Interviewer: The surface this nanobody covers is mostly strands and loops, on a putative bacterial mannose-6-phosphate isomerase.

Target: MTSSMPPKCQKLRPGGTYAGKQGFSYFEGIARETTGAQGICMHLLRIPPGGRAKAHLHESHETAIYVMEGSAAMYWGEKLEHHMETVAGDLVYIPAGVPHLPVNTGEVEAVAVIARTDPHEQESVRLLPELEDLVPA

Starting nanobody: EVQLQASGGGLVQPGGSLRLSCAASGITFSGYILSWYRQAPGKQREVVATITGGGNTHYQDSVEGRFTISRDMAKNTVYLQMNSLKPEDTAVYFCNASTIFPFLGDYWGQGTQVTVSS

A model of the two together, with the target as the first chain:
Amino acid sequence: MTSSMPPKCQKLRPGGTYAGKQGFSYFEGIARETTGAQGICMHLLRIPPGGRAKAHLHESHETAIYVMEGSAAMYWGEKLEHHMETVAGDLVYIPAGVPHLPVNTGEVEAVAVIARTDPHEQESVRLLPELEDLVPA
Amino acid sequence: EVQLQASGGGLVQPGGSLRLSCAASGITFSGYILSWYRQAPGKQREVVATITGGGNTHYQDSVEGRFTISRDMAKNTVYLQMNSLKPEDTAVYFCNASTIFPFLGDYWGQGTQVTVSS
């Protein structure tokens, strides 16, 4: 409720690792745990060729994505029955409560910026393992 | 090296309680989705309970109201409190730390056996 210090602007430059290697770190994004964000998060994600997310939804939070490099497919819908291709330059909107499964079906790494109305990255995630078999491997 | 060590399983009568623990080394649980899975003989592994980085929890319908997932970030440990245990809860229980992107890290503990015997 009270603040003893004025809010300040902050800059982050992710430089961590994934899979044990130096590179962009998904966990070094903007979130309550890093900058003290109260309503949003924003993360850089590198998606290797064949990289496939778990089927999931965000119960309470919207997601916005900017594809910086490469391409990825996204399956979505109650049974993952819809499909879209995304390429560098695309903006992608995912409403709260909509199941989705992104995957890089290409042969080059994809890089995306992911922002969500969730200050604790993945706070409202619900995993949907029962949908995994509905999408090609 | 990342290691998750699950413990706390055992033999218990129906209606009893157990608390499972899973401590991690090599990663800090902050920012990960933490889950307990179980696998009964002859069945596929299934998720039982999940707690997100922000503390939000989700449960399989069959355990909701009986099981509670919690975590202690100072101890880098996730727990599963299992109350009102039933014979159908008999399984090997596994802890998992991951995100929705398994290629960023998807870490599993060794199983701990829970047996509920009438």
């Amino acid at each position: 409720m009270t603040s003893s210090m004025p809010p300040k602007c902050q800059k982050l430059r992710p430089g961590g690792t994934y899979a044990g290697k130096q590179g962009f770190s998904y966990f070094e994004g903007i979130a309550r745990e890093t900058t003290g964000a109260q309503g949003i998060c924003m993360h850089l994600l590198r998606i290797p060729p064949g990289g496939r997310a778990k089927a999931h939804l965000h119960e309470s939070h919207e997601t916005a994505i900017y594809v910086m490099e490469g391409s990825a497919a996204m399956y979505w819908g109650e049974k993952l029955e819809h499909h879209m291709e995304t390429v560098a330059g695309d903006l992608v909107y995912i409403p709260a409560g909509v199941p989705h499964l992104p995957v890089n079906t290409g042969e080059v790494e994809a890089v995306a910026v992911i922002a969500r109305t969730d200050p604790h990255e993945q706070e409202s995630v619900r995993l949907l393992p029962e949908l995994e078999d509905l999408v090609p491997a | 090296e990342v290691q998750l060590q699950a413990s706390g399983g055992g033999l218990v009568q129906p209606g009893g309680s157990l608390r499972l623990s899973c401590a991690a080394s090599g990663i800090t649980f902050s920012g990960y989705i933490l889950s307990w899975y179980r696998q009964a003989p002859g069945k596929q592994r299934e998720v039982v309970a999940t707690i997100t980085g922000g503390g939000n929890t989700h449960y399989q319908d069959s355990v909701e109201g009986r099981f509670t997932i919690s975590r202690d970030m100072a101890k880098n440990t996730v727990y599963l409190q299992m109350n009102s245990l039933k014979p159908e809860d008999t399984a090997v229980y596994f802890c998992n730390a991951s995100t929705i992107f398994p290629f960023l890290g998807d870490y599993w503990g060794q199983g701990t056996q829970v047996t509920v015997s009438s």

How should I read the trials?

Designer: Every structure and binding effect is a computer prediction, not a measurement. Each trial mutates the parent, the best binder so far. Numbering is sequential along each chain, not by antibody convention.

Interviewer: Would swapping the parent for F103V/D106E improve our hit?

Designer: No, a large setback is predicted, with no reliable pose. In CDR3, Phe103 lies against target Leu45, Ile47, Pro48, Gly51 and Arg52, a patch valine probably cannot span. Asp106 has no stable contact, but its mutation may contribute.

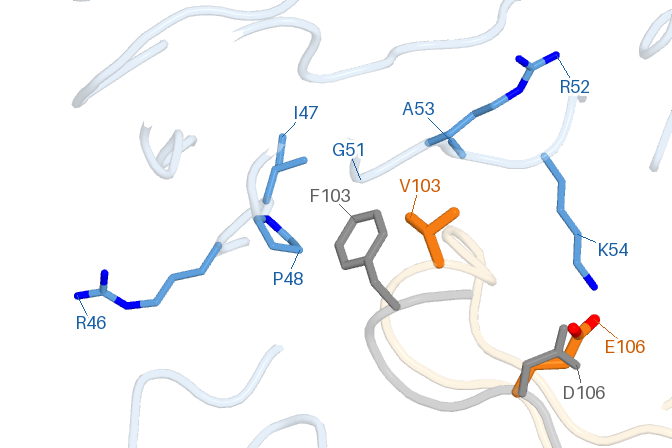
F103V/D106E overlaid on the parent's pose near target Ile47, Pro48 and Arg52, with old side chains gray, new ones orange and target residues blue. Only one of the repeated predictions is pictured each time, with dashes for its possible hydrogen bonds; the text goes by what most predictions agree on, which may be fewer bonds.

Interviewer: Does T52S/H58K reduce affinity?

Designer: Yes, predicted affinity drops sharply, and the binder's placement becomes uncertain. In the parent's CDR2, Thr52 hydrogen-bonds to the target's Glu123 backbone and His58 rests on target Arg126. Serine loses a methyl group, and lysine may repel that arginine.

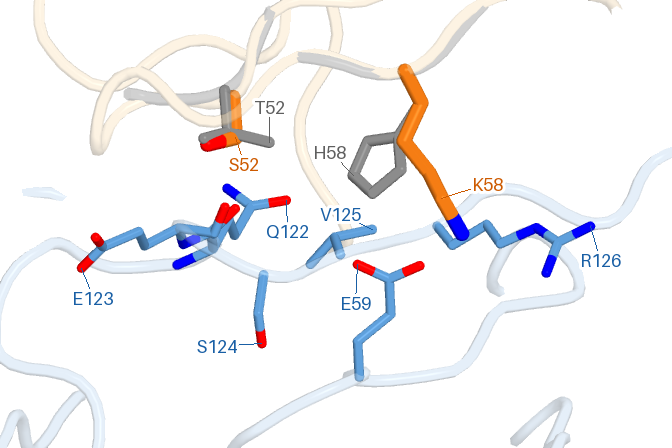
T52S/H58K overlaid on the parent's pose near target Glu123 and Arg126.

Interviewer: Does I33Y/H58K show enhanced affinity?

Designer: No, computed affinity is diminished, with no dependable pose. Ile33 in CDR1 touches target Gln122, where tyrosine may be too bulky. Lys58 recurs, so either mutation could be responsible.

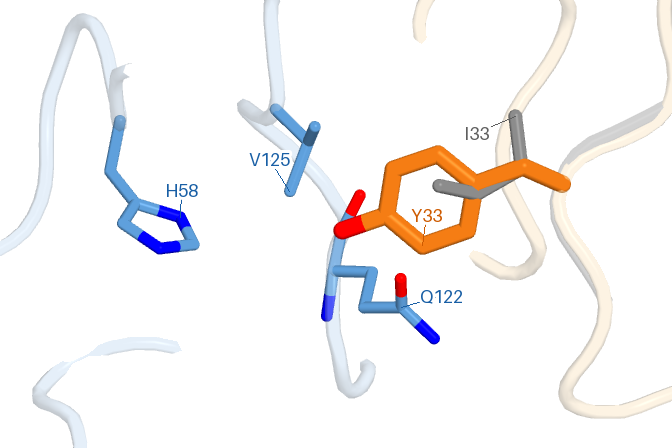
I33Y overlaid on the parent's pose near target Gln122 and Val125.

Interviewer: Would G54L/I100Y hurt the binder's grip?

Designer: Yes, modelled binding weakens greatly, and no clear pose emerges. Ile100 makes a backbone-to-backbone hydrogen bond with target Lys54 and nestles against target His56 and Val125, while Gly54 grazes target Glu123. Both larger replacements could crowd the interface.

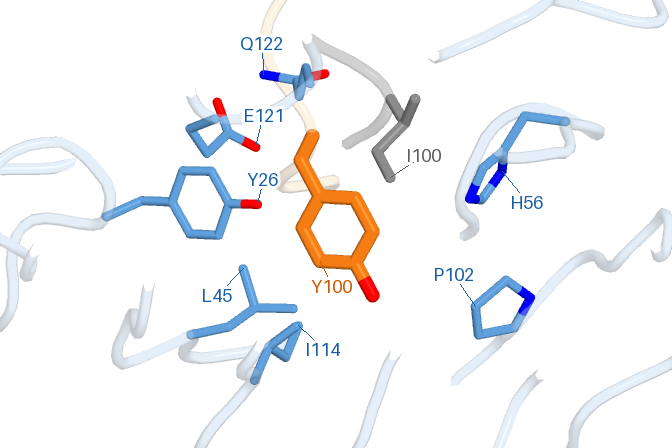
I100Y overlaid on the parent's pose near target His56 and Gln122.

Interviewer: Would S30R/Y32L improve our hit?

Designer: Yes, it is a predicted improvement and becomes the parent. Leu32 keeps tyrosine's contact with target Phe27, while Arg30 loses serine's faint touch on target Glu33. Binder Ile27, Thr99 and Tyr107 all gain packing against target Phe24, suggesting the loops settle better around that ring.

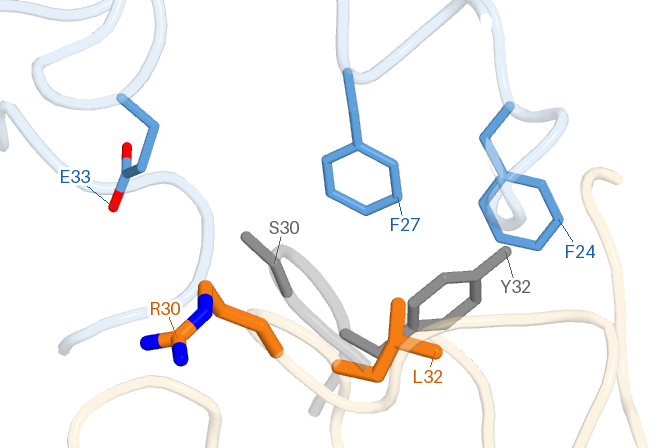
S30R/Y32L near target Phe24, Phe27 and Glu33.

Interviewer: Does S98D/L104R reduce affinity?

Designer: Yes, steeply in the prediction, leaving no trustworthy pose. Leu104 sits against target Tyr26 and Leu45, and Ser98 skims target Lys54. Partly burying two new charges may cost too much.

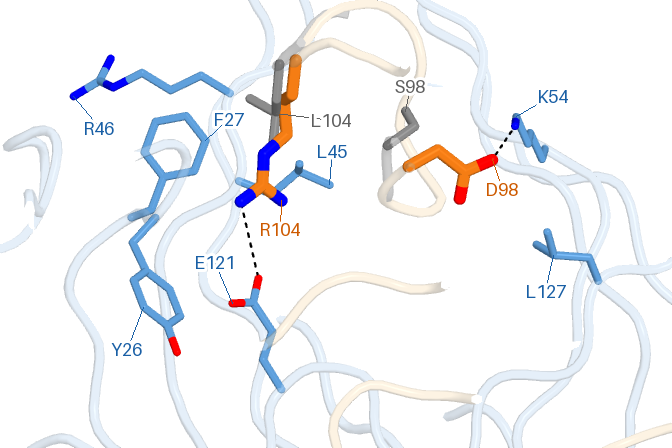
S98D/L104R near target Tyr26, Leu45 and Lys54.

Interviewer: Does G31D/G53S enhance affinity over the parent?

Designer: No, expected affinity is much diminished, and the pose is unresolved. Gly31 brushes target Glu121 and Gln122, and Gly53 brushes target Gln122 and Glu123. Aspartate may be repelled by this acidic stretch, or the loops may need glycine's flexibility.

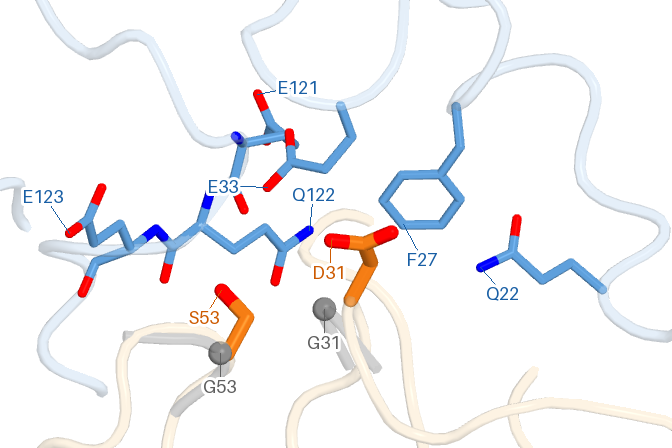
G31D/G53S overlaid on the parent's pose near target Glu121, Gln122 and Glu123.

Interviewer: Would L32P/F101M hurt the grip?

Designer: No, binding is predicted to hold steady, and the parent stays. Met101 meets target Tyr26, Leu45 and Ala53 as phenylalanine does, so a flexible hydrophobe seems adequate. Pro32 contacts target Phe24 instead of Phe27. Binder Thr28, Arg30 and Ser98 gain contacts with target Gln22, Glu33 and Lys54, respectively, without net benefit.

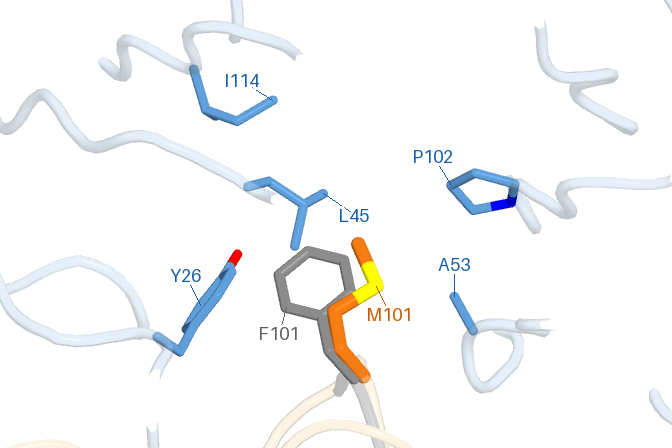
F101M near target Tyr26, Leu45 and Ala53.

Interviewer: Would switching to I27S/H58W improve our hit?

Designer: Yes, an improvement is predicted, making this the parent. Ser27 retains the contact with target Phe24. Trp58 trades histidine's contact with target Arg126 for packing on Pro129 and a hydrogen bond to Glu130, which suits indole's broad face and NH group. Binder Thr50 gains target Leu127, and binder Thr52 and Asn56 hydrogen-bond to the target's Val125 backbone. Neither mutation is tested alone.

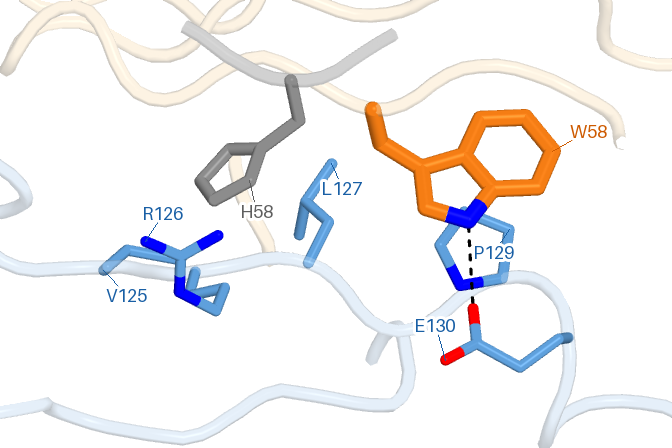
H58W near target Arg126, Pro129 and Glu130.

Interviewer: Does L32V/I100S reduce affinity?

Designer: Yes, the computed loss is large, with no convincing pose. In this parent, Leu32 touches target Phe24, and Ile100 fits against target His56, Gln122 and Val125. Serine could keep the backbone bond to target Lys54 but probably sacrifices packing, and valine has less reach than leucine.

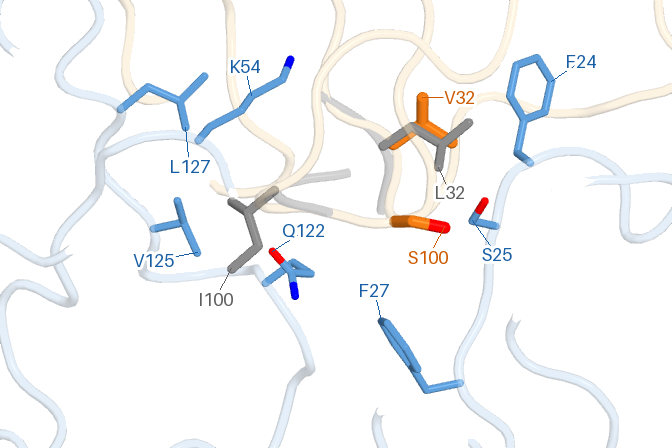
L32V/I100S overlaid on the parent's pose near target Phe24, Lys54 and Val125.

Interviewer: Does G53F/L104H show enhanced affinity?

Designer: No, predicted affinity is comparable, so the parent stays. Phe53, like glycine, only grazes target Glu123. His104 replaces leucine's packing against target Phe27 and Leu45 with a hydrogen bond to the target's Arg46 backbone, perhaps an even trade.

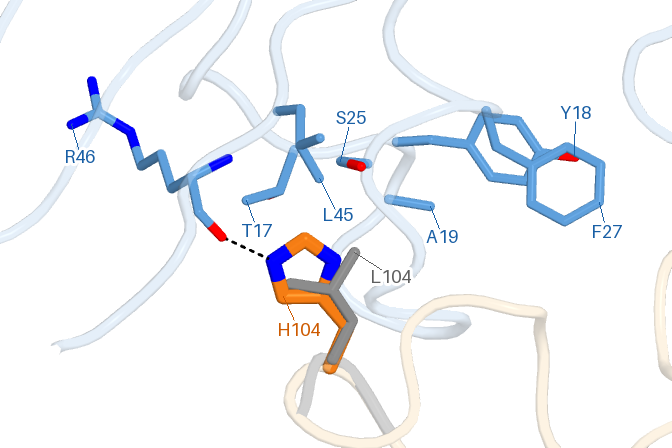
L104H near target Phe27, Leu45 and Arg46.

Interviewer: Would T52L/N96W hurt the grip?

Designer: Yes, modelled binding is far weaker, and the binder cannot be placed reliably. Thr52 packs against target Val125 and hydrogen-bonds to its backbone, which leucine's side chain cannot do. Asn96 hardly reaches target Lys54, and tryptophan's bulk might disturb the base of CDR3.

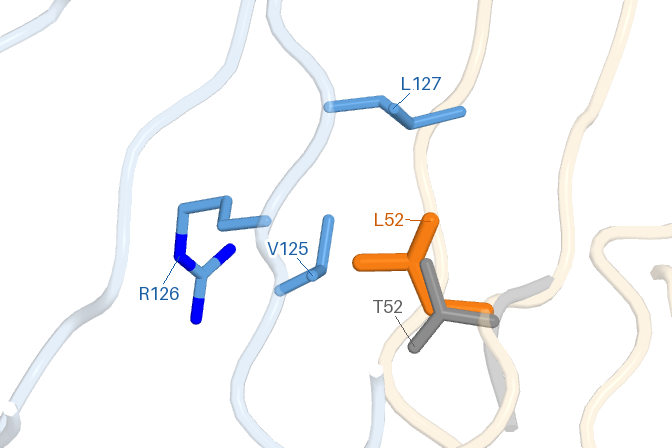
T52L overlaid on the parent's pose near target Val125 and Leu127.

Interviewer: Would W58H/G105I give us a better hit?

Designer: No, a major setback is predicted. His58 packs against and hydrogen-bonds to target Arg126, abandoning Pro129 and Glu130. Both bonds to the target's Val125 backbone vanish, as does binder Leu104's contact with target Leu45. Position 105 has no stable contact either way, though isoleucine might distort CDR3.

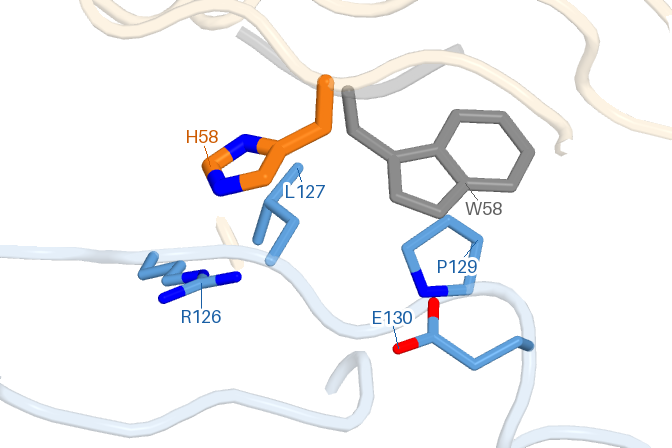
W58H near target Arg126, Pro129 and Glu130.

Interviewer: Does T28S/L32F reduce affinity?

Designer: Yes, predicted affinity falls. Phe32 still meets target Phe24, but Ser28 loses threonine's light touch there. Binder Thr52 and Tyr107 lose hydrogen bonds to the backbones of target Val125 and Gly23, perhaps because the larger ring shifts the binder.

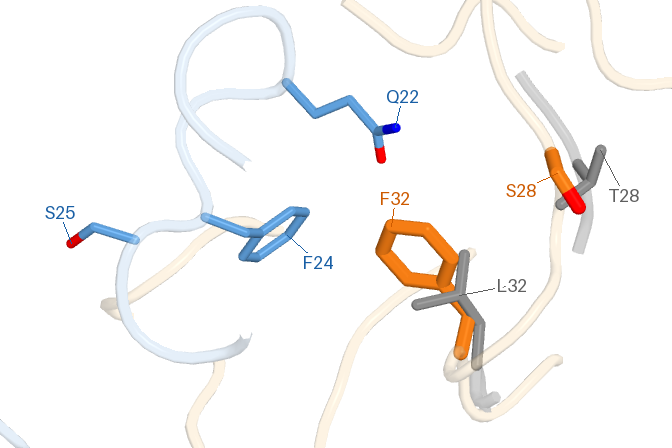
T28S/L32F near target Gln22 and Phe24.

Interviewer: Does G54H/W58K enhance affinity?

Designer: No, computed affinity is greatly diminished, and the pose changes. Gly54's backbone bond with target Glu123 gives way to His54 packing against target Glu33 and hydrogen-bonding to Glu121. Lys58 keeps neither of tryptophan's contacts, suggesting positive charge cannot replace the ring.

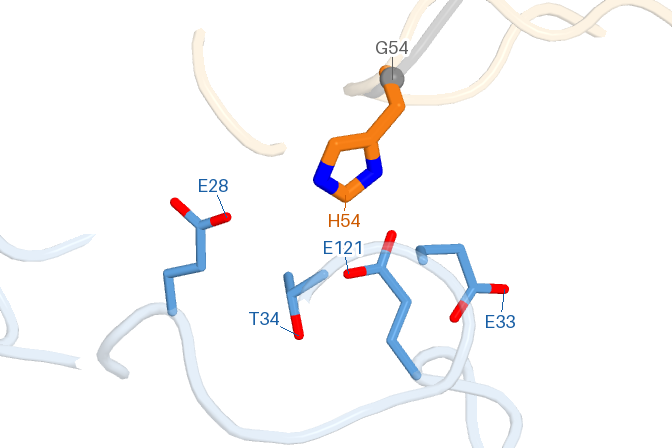
G54H near target Glu33 and Glu121, with the parent overlaid on the new pose.

Interviewer: Which design comes out best overall?

Designer: The one carrying I27S/S30R/Y32L/H58W. It is predicted to bind far better than the start, with moderate confidence in its interface.

Final nanobody: EVQLQASGGGLVQPGGSLRLSCAASGSTFRGLILSWYRQAPGKQREVVATITGGGNTWYQDSVEGRFTISRDMAKNTVYLQMNSLKPEDTAVYFCNASTIFPFLGDYWGQGTQVTVSS

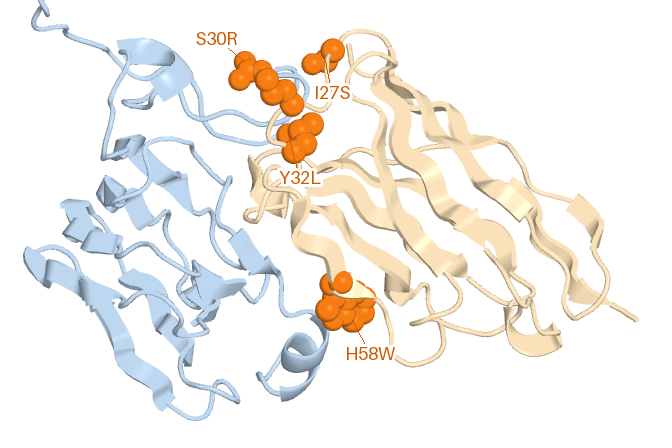
The final complex, with the target pale blue, the binder pale orange and side chains differing from the start as orange spheres.

Interviewer: What does this target want from a binder?

Designer: The predictions favor a hydrophobic CDR3: Ile100 against target His56 and Val125, phenylalanine or methionine at 101, and Phe103 across target Leu45, Ile47 and Pro48. Binder position 104 accepts leucine or histidine. In CDR1, they favor Leu32 beside target Phe24. In CDR2, they favor Thr52, Gly54 and Asn56 bonding to the target's backbone, with Trp58 reaching target Pro129 and Glu130.

Because the mutations come in pairs, individual preferences are inferences. The predictions argue against shrinking binder positions 100 or 103, enlarging 54 or 100, replacing Thr52, or putting charges at 31, 58, 98 or 104.